# Designing a minibinder against a bacterial 5-formyltetrahydrofolate cyclo-ligase

The site on this bacterial 5-formyltetrahydrofolate cyclo-ligase posed a problem of mixed chemistry. Its helices and loops presented greasy methionine, leucine and phenylalanine side chains alongside charges of both signs. Covering nonpolar surface is usually favorable, but stripping water from a charge is costly unless a partner replaces it, and a 68-residue binder had to negotiate both.

All structures and outcomes here came from computer models, not from laboratory measurements.

The target sequence: MSPSKMEMRIHVKSMFSLMTKETLLEKSEGLSARLLEFVAGFQEGLTVGAYYPSKDEALWFINWDVNKVRLAFPRIGFDSMKFILSSLDELKEWSEGGISFKAPPEGNPQVTPDVLLIPGRAFKVEGDRLGRGKGFFDKYLADFKGTKIGICFDFQIFENIPLEPHDQPMDYVVTEKRILKME

The starting binder: SKIEEYKKKEQELKKEIKELLKEGAKEGKGKVEELYQQYKQNPEAIEEMKYEELKVLKKFIEEMLKKQ

Predicted structure:
Amino acid sequence: MSPSKMEMRIHVKSMFSLMTKETLLEKSEGLSARLLEFVAGFQEGLTVGAYYPSKDEALWFINWDVNKVRLAFPRIGFDSMKFILSSLDELKEWSEGGISFKAPPEGNPQVTPDVLLIPGRAFKVEGDRLGRGKGFFDKYLADFKGTKIGICFDFQIFENIPLEPHDQPMDYVVTEKRILKME
Amino acid sequence: SKIEEYKKKEQELKKEIKELLKEGAKEGKGKVEELYQQYKQNPEAIEEMKYEELKVLKKFIEEMLKKQ
Repeated sequence: MSPSKMEMRIHVKSMFSLMTKETLLEKSEGLSARLLEFVAGFQEGLTVGAYYPSKDEALWFINWDVNKVRLAFPRIGFDSMKFILSSLDELKEWSEGGISFKAPPEGNPQVTPDVLLIPGRAFKVEGDRLGRGKGFFDKYLADFKGTKIGICFDFQIFENIPLEPHDQPMDYVVTEKRILKME
Repeated sequence: SKIEEYKKKEQELKKEIKELLKEGAKEGKGKVEELYQQYKQNPEAIEEMKYEELKVLKKFIEEMLKKQ
């Protein structure tokens, strides 16, 4: 029986709730090391567009040497998302509509990333993604021509997820256990 | 009362989930075994779940056990 979007979001939240902080860190360290090695294998000089993880997401950046990868982070406006060159430690707390998030400084240059790290609630082995529910990445991805890398823990990979016709698939999905390449 | 019925259903679901986790761990079902280890380290997480969360969790565990 195929789960609904709501059921899948509930399940994933419950799975994170079952995890201790120690387990979350352990899984994150495994994912982080795998992702860094994978991304470092790309051509030098590439810009990786990333995101700051929420509490129910892998800490993909843990133990990263910030000098090995050129990063950009999103700044979200009312109707658009754009990527700004930034290191993790340059990210600043911002509030909008009562919600706090981390975003890069406004004065840093806008770029188009070559590779995107993309969060999601669930992914299929074929690369399809169920997002956080706000649609910001989906809108950006519609015109994005670079490499799309989905980031999740392995328990967030499912055989079936509910999809919309406009959803953009990933090129790769990286977990703490494996790298899935979509053909 | 409806409140007491839901509390009773929640307790029943918690017991069923714990049994399913133990069963999957004994049979070596990797994803369920991993969940069982997480549960053992953090049993309060299930005790704090509400009826809908428990119902959905049970459904997914049963699906994991079905796949061989």

In the starting model, the binder's helix 2, helix 3 and nearby loops gathered around target L18, while its helix 4 lay along target E7, I10 and H11. A script chose the mutations, which were all in the binder. Each variant was built on and compared with the current lead, the best design up to that point.

## 1. E53Q

E53Q was predicted to be neutral. Binder E53, in helix 4, had packed against target I10, whereas the glutamine hydrogen-bonded to target S14. Binder F60 also picked up contacts with target E7 and M8. The charge appeared dispensable, but removing it brought no clear gain, so the starting design remained the current lead.

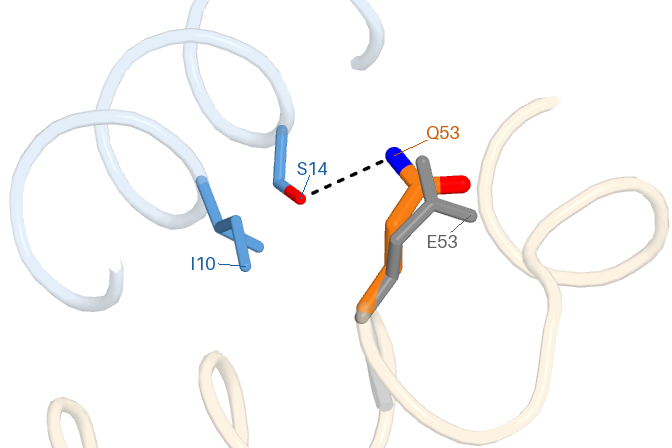
E53Q near target I10 and S14, with the old side chain in gray, the new one in orange and target residues in blue. In every panel, a dashed line is a polar contact in that particular model; the text goes by what most predictions agree on, which may be fewer bonds.

## 2. N42D and E53I

Together, N42D and E53I were predicted to be strongly deleterious. Binder N42, in the loop after helix 2, had hydrogen-bonded to the backbone of target S17, and E53 had rested on target I10. The variant could not be placed reliably on the target. Either the new loop charge or the branched hydrophobic residue might have been responsible, and neither was kept.

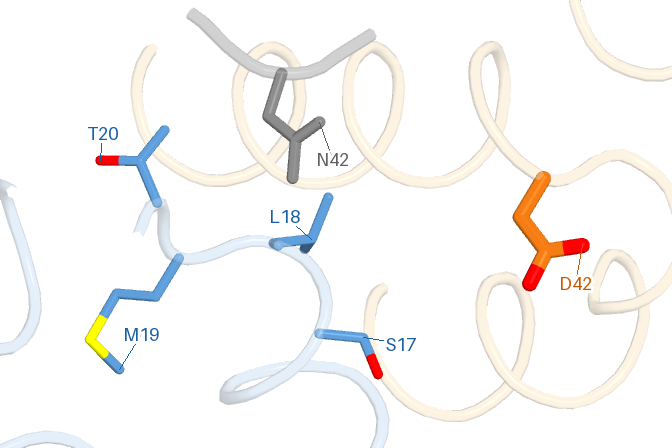
N42D laid onto the earlier design's pose, beside target S17, L18, M19 and T20.

## 3. F60Q

The prediction for F60Q was severely harmful. The phenylalanine, in binder helix 4, had packed against target P3, H11 and F158, and without it no convincing binding mode emerged. A flat, nonpolar ring suits such neighbors, and a flexible polar amide probably could not stand in for it.

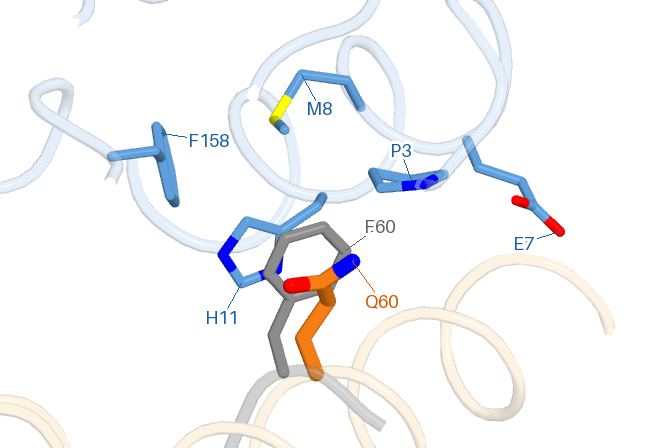
F60Q among target P3, E7, M8, H11 and F158.

## 4. E34M

E34M was predicted to be harmful. From helix 2, binder E34 had formed salt bridges with target K27 and K177. Methionine gave these up and packed on target F155. Elsewhere, binder K31 gained a hydrogen bond to the target I157 backbone, Q38 packed on target L18, and F60 reached target M8. These additions apparently did not repay the lost charge pairing.

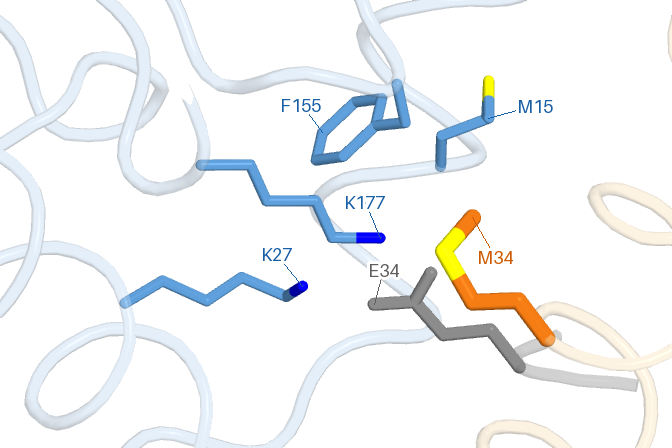
E34M with target M15, K27, F155 and K177.

## 5. K59Q

K59Q came out as deleterious in the prediction. Binder K59, in helix 4, had made a salt bridge with target E7, while the shorter, uncharged glutamine only grazed target M1 and E7. Although binder F60 gained packing on target M8, the acidic side chain seemed better served by a positive partner.

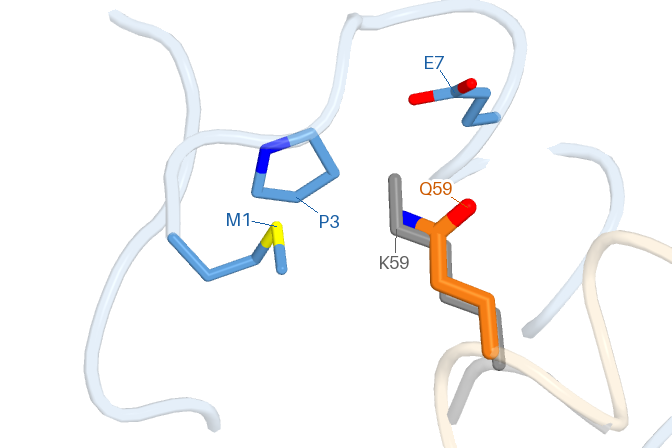
K59Q near target M1, P3 and E7.

## 6. I46V and L57R

The pairing of I46V with L57R was predicted to be very harmful. Binder I46, in helix 3, had packed on target L18, and L57, in helix 4, had lightly brushed target H11. The modelled complex lost any dependable arrangement. Valine shortened a hydrophobic contact, and arginine put a bulky charge where it might disturb the interface or the binder's fold, but their effects could not be separated.

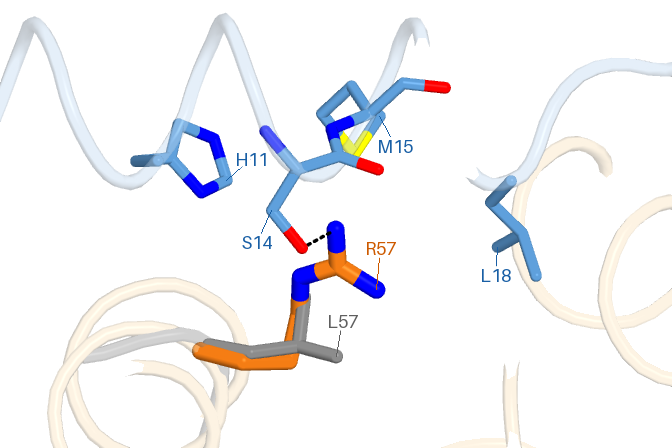
L57R alongside target H11, S14, M15 and L18.

## 7. Q41D

Q41D was predicted to be harmless, though no improvement. Binder Q41, at the end of helix 2, had hydrogen-bonded to target T23. Aspartate merely skimmed target T20, and binder F60 added packing on target E7. The hydrogen bond was probably worth little, as is common where water can take its place. The current lead stayed unchanged.

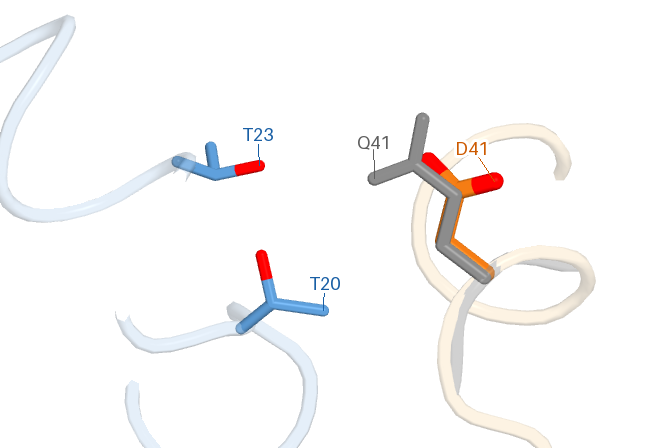
Q41D beside target T20 and T23.

## 8. F60S

A large deleterious effect was predicted for F60S. Small, polar serine replaced the ring that had contacted target P3, H11 and F158, and the binder again had no well-defined position. With both glutamine and serine faring so poorly, binder F60 looked like a hydrophobic anchor.

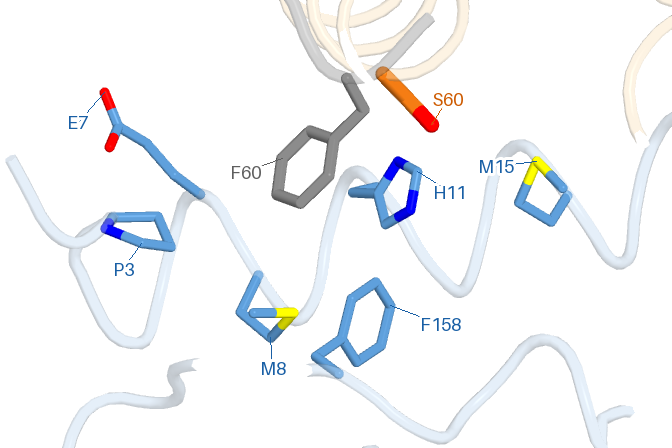
F60S with target P3, E7, M8, H11, M15 and F158.

## 9. E34K

Reversing a charge with E34K was predicted to be deleterious. The binder's salt bridges to target K27 and K177 disappeared, and the new lysine sat close to K177. Repulsion between the like charges may have added to the loss of attraction.

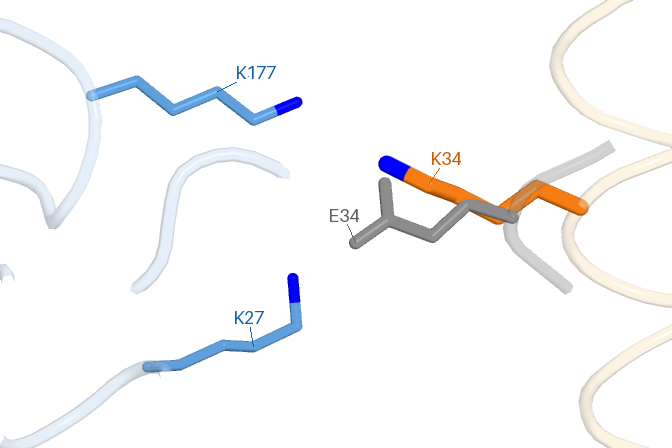
E34K facing target K27 and K177.

## 10. E34G

E34G was predicted to be harmful. Glycine offered nothing to target K27 or K177 and held no stable contact with the target. It may also have loosened binder helix 2. Still, the simplest explanation covering methionine, lysine and glycine was that each removed the negative charge those target lysines favored.

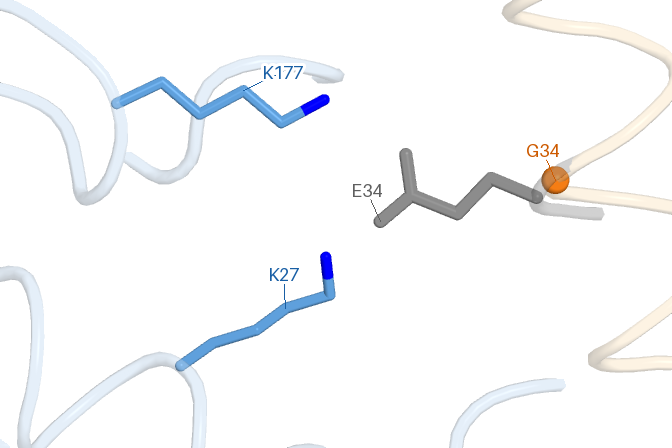
E34G near target K27 and K177.

## 11. E53L and V56F

Combining E53L and V56F was predicted to be highly deleterious. In binder helix 4, E53 had packed on target I10, and V56 had fitted against target E7, I10 and H11. No trustworthy pose was found for the variant. Phenylalanine may have been too large for the valine's space, though this pair alone could not establish that.

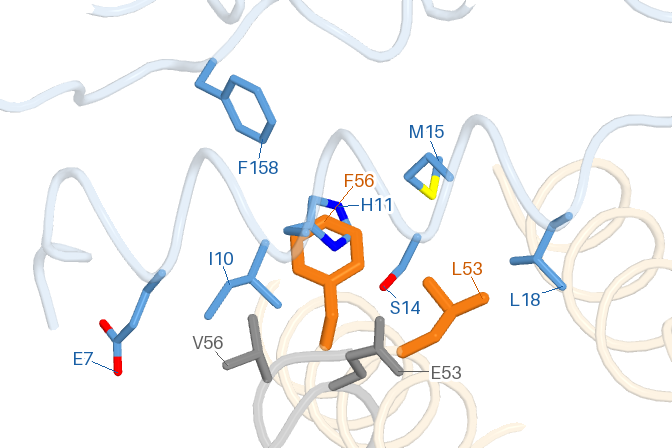
V56F and E53L laid onto the earlier design's pose, with target residues including E7, I10, H11 and S14.

## 12. M49L

M49L was predicted to be neutral and was not carried forward. Binder M49, in the loop before helix 4, had packed on target S14 and L18, which leucine touched only faintly. Binder N42 also lost its hydrogen bond to the target S17 backbone, and I46 its packing on L18. The thinner contacts did not explain the unchanged outcome.

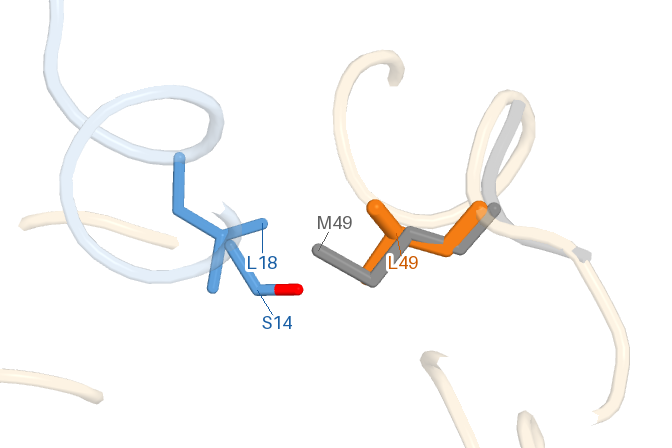
M49L next to target S14 and L18.

## 13. Q38F and F60I

Q38F with F60I was predicted to be seriously harmful. Binder Q38, in helix 2, had made only glancing contact with target M15, L18, M19, T23 and K27, while F60 had packed on target P3, H11 and F158. The variant's placement was too uncertain to read contacts from. Losing the ring was a plausible cause, given the earlier variants, but crowding at position 38 could not be excluded.

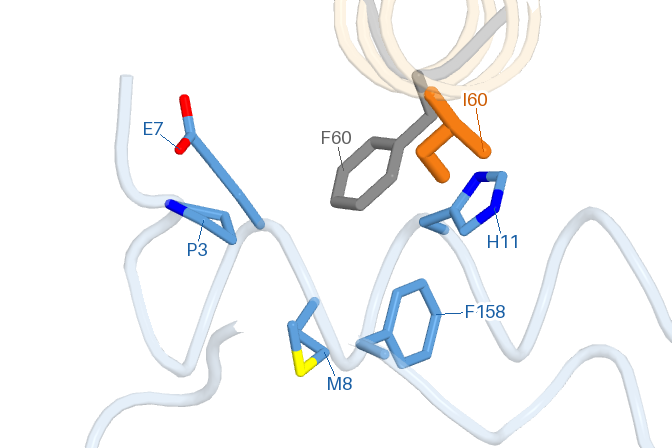
F60I laid onto the earlier design's pose, among target P3, E7, M8, H11 and F158.

## 14. K31R and Q38L

K31R and Q38L, both in helix 2, were together predicted to be beneficial. Binder K31 had scarcely reached target I157. Arginine hydrogen-bonded to the backbone of target D154 and I157 and formed a salt bridge with D154, although it also approached the positive target R178. Leucine turned the loose contacts of Q38 into packing on target M19. Binder K59 and F60 also gained packing on target E7.

Both changes made chemical sense, since arginine's broad guanidinium can donate hydrogen bonds in several directions and leucine suits a methionine neighbor. Neither was tested alone, so the credit belonged to the pair. This variant became the current lead.

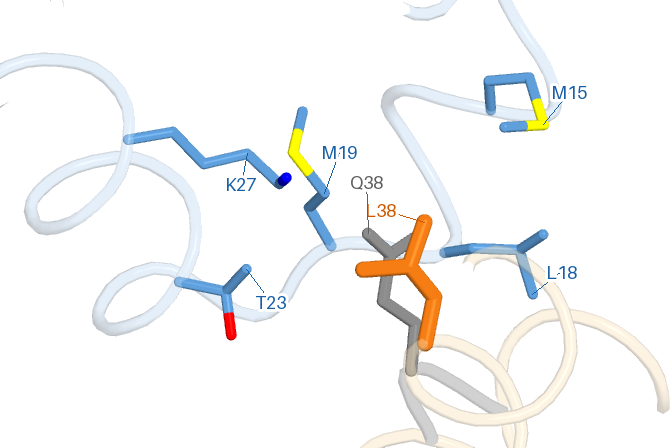
Q38L with target M15, L18, M19, T23 and K27.

## 15. E53Q

On the new lead, E53Q was predicted to be harmless. Here binder E53 had only brushed target I10 and S14, and glutamine again hydrogen-bonded to S14. As before, exchanging one polar side chain for another made little difference, and glutamate stayed.

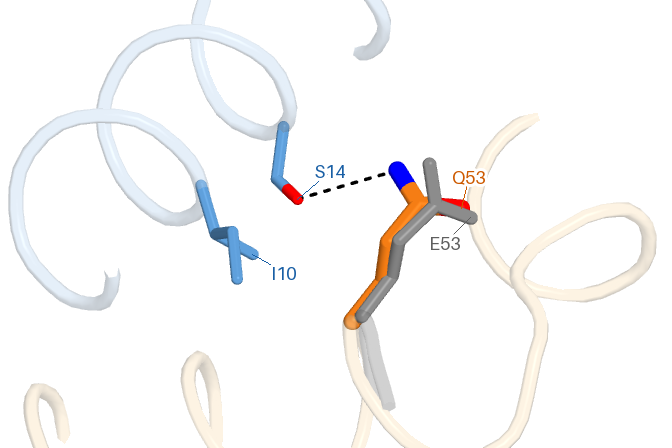
E53Q beside target I10 and S14.

## 16. L35I

L35I was predicted to be helpful. Binder position 35, in helix 2, packed on target M15 both before and after. The new contacts appeared elsewhere, with binder L38 packing on target L18 and F60 on target M8. Isoleucine branches closer to the backbone than leucine, and that shape may have let the surrounding surfaces settle together. The variant became the current lead, carrying K31R and Q38L with it.

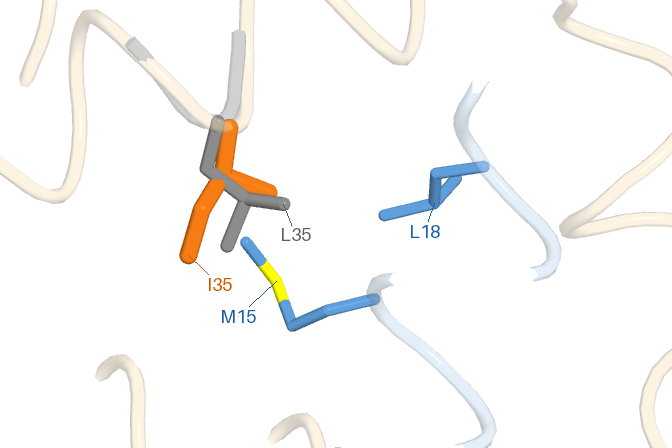
L35I near target M15 and L18.

## 17. N42D

On its own, N42D was predicted to be deleterious. In the current lead, binder N42 hydrogen-bonded to the backbone of target S17 and L18 and packed on target T20. Aspartate retained only the packing. Asparagine's amide can donate hydrogen bonds to backbone carbonyls and a carboxylate cannot, which likely explained the loss and may have contributed in variant 2. Asparagine was kept.

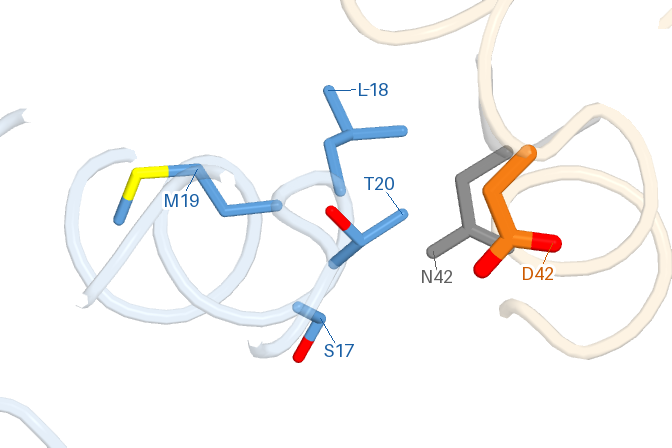
N42D with target S17, L18, M19 and T20.

## 18. E53L

The single mutation E53L was predicted to be harmful. Leucine extended the packing of binder position 53 from target I10 to S14 as well, while binder N42 lost its hydrogen bond to the target S17 backbone. That bond had also vanished in the neutral M49L variant, so the contacts gave no full explanation. Since glutamine was tolerated and every variant with leucine or isoleucine here fared worse, the position may prefer a polar residue.

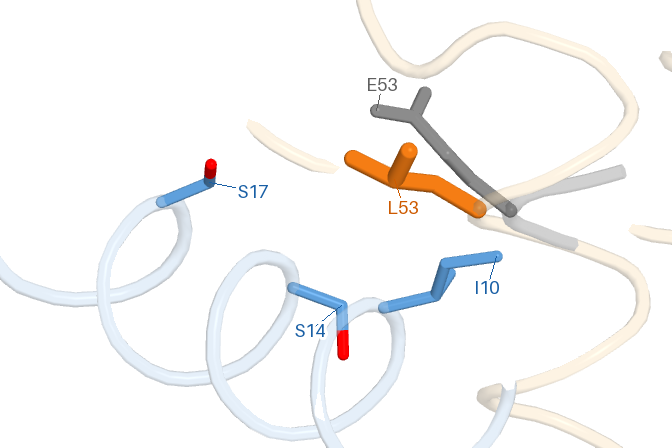
E53L near target I10, S14 and S17.

## What this target wants from a binder

The best design was variant 16, which carried K31R, Q38L and L35I. It was predicted to be a large improvement on the start, with a confidently modelled interface.

The final binder: SKIEEYKKKEQELKKEIKELLKEGAKEGKGRVEEIYQLYKQNPEAIEEMKYEELKVLKKFIEEMLKKQ

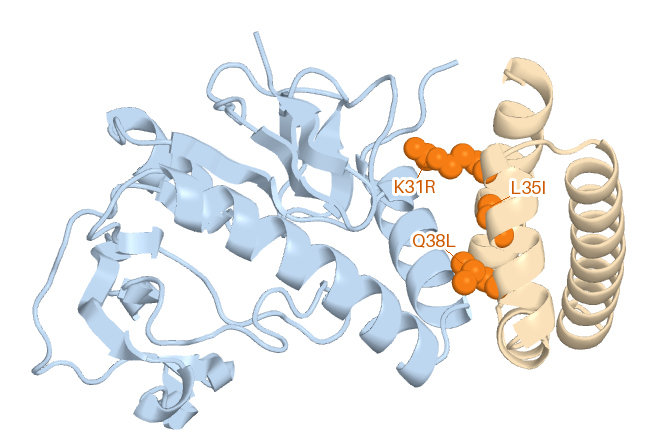
The whole final complex, with the target in pale blue, the binder in pale orange and the side chains that differ from the start as orange spheres.

The predictions favored two hydrophobic regions. In one, binder F60 packed on target P3, E7, M8, H11 and F158, with binder V56 nearby. In the other, binder I35 and L38 covered target M15, L18 and M19, supported by binder A45, I46 and M49.

Around these, the models favored matched polar partners: an acid at binder 34 for target K27 and K177, a positive charge at 59 for target E7, and an amide at 42 for the target backbone at S17 and L18. Arginine at 31 suited target D154 and I157, though its benefit was seen only together with L38. Binder K67 paired with target E159 but was never varied. Positions 41, 49 and 53 tolerated aspartate, leucine and glutamine, respectively.

The predictions argued against replacing F60, removing the charges at 34 or 59, putting an acid at 42, or making 53 hydrophobic. V56F, I46V, L57R and Q38F deserved caution, but each appeared only in a double mutant.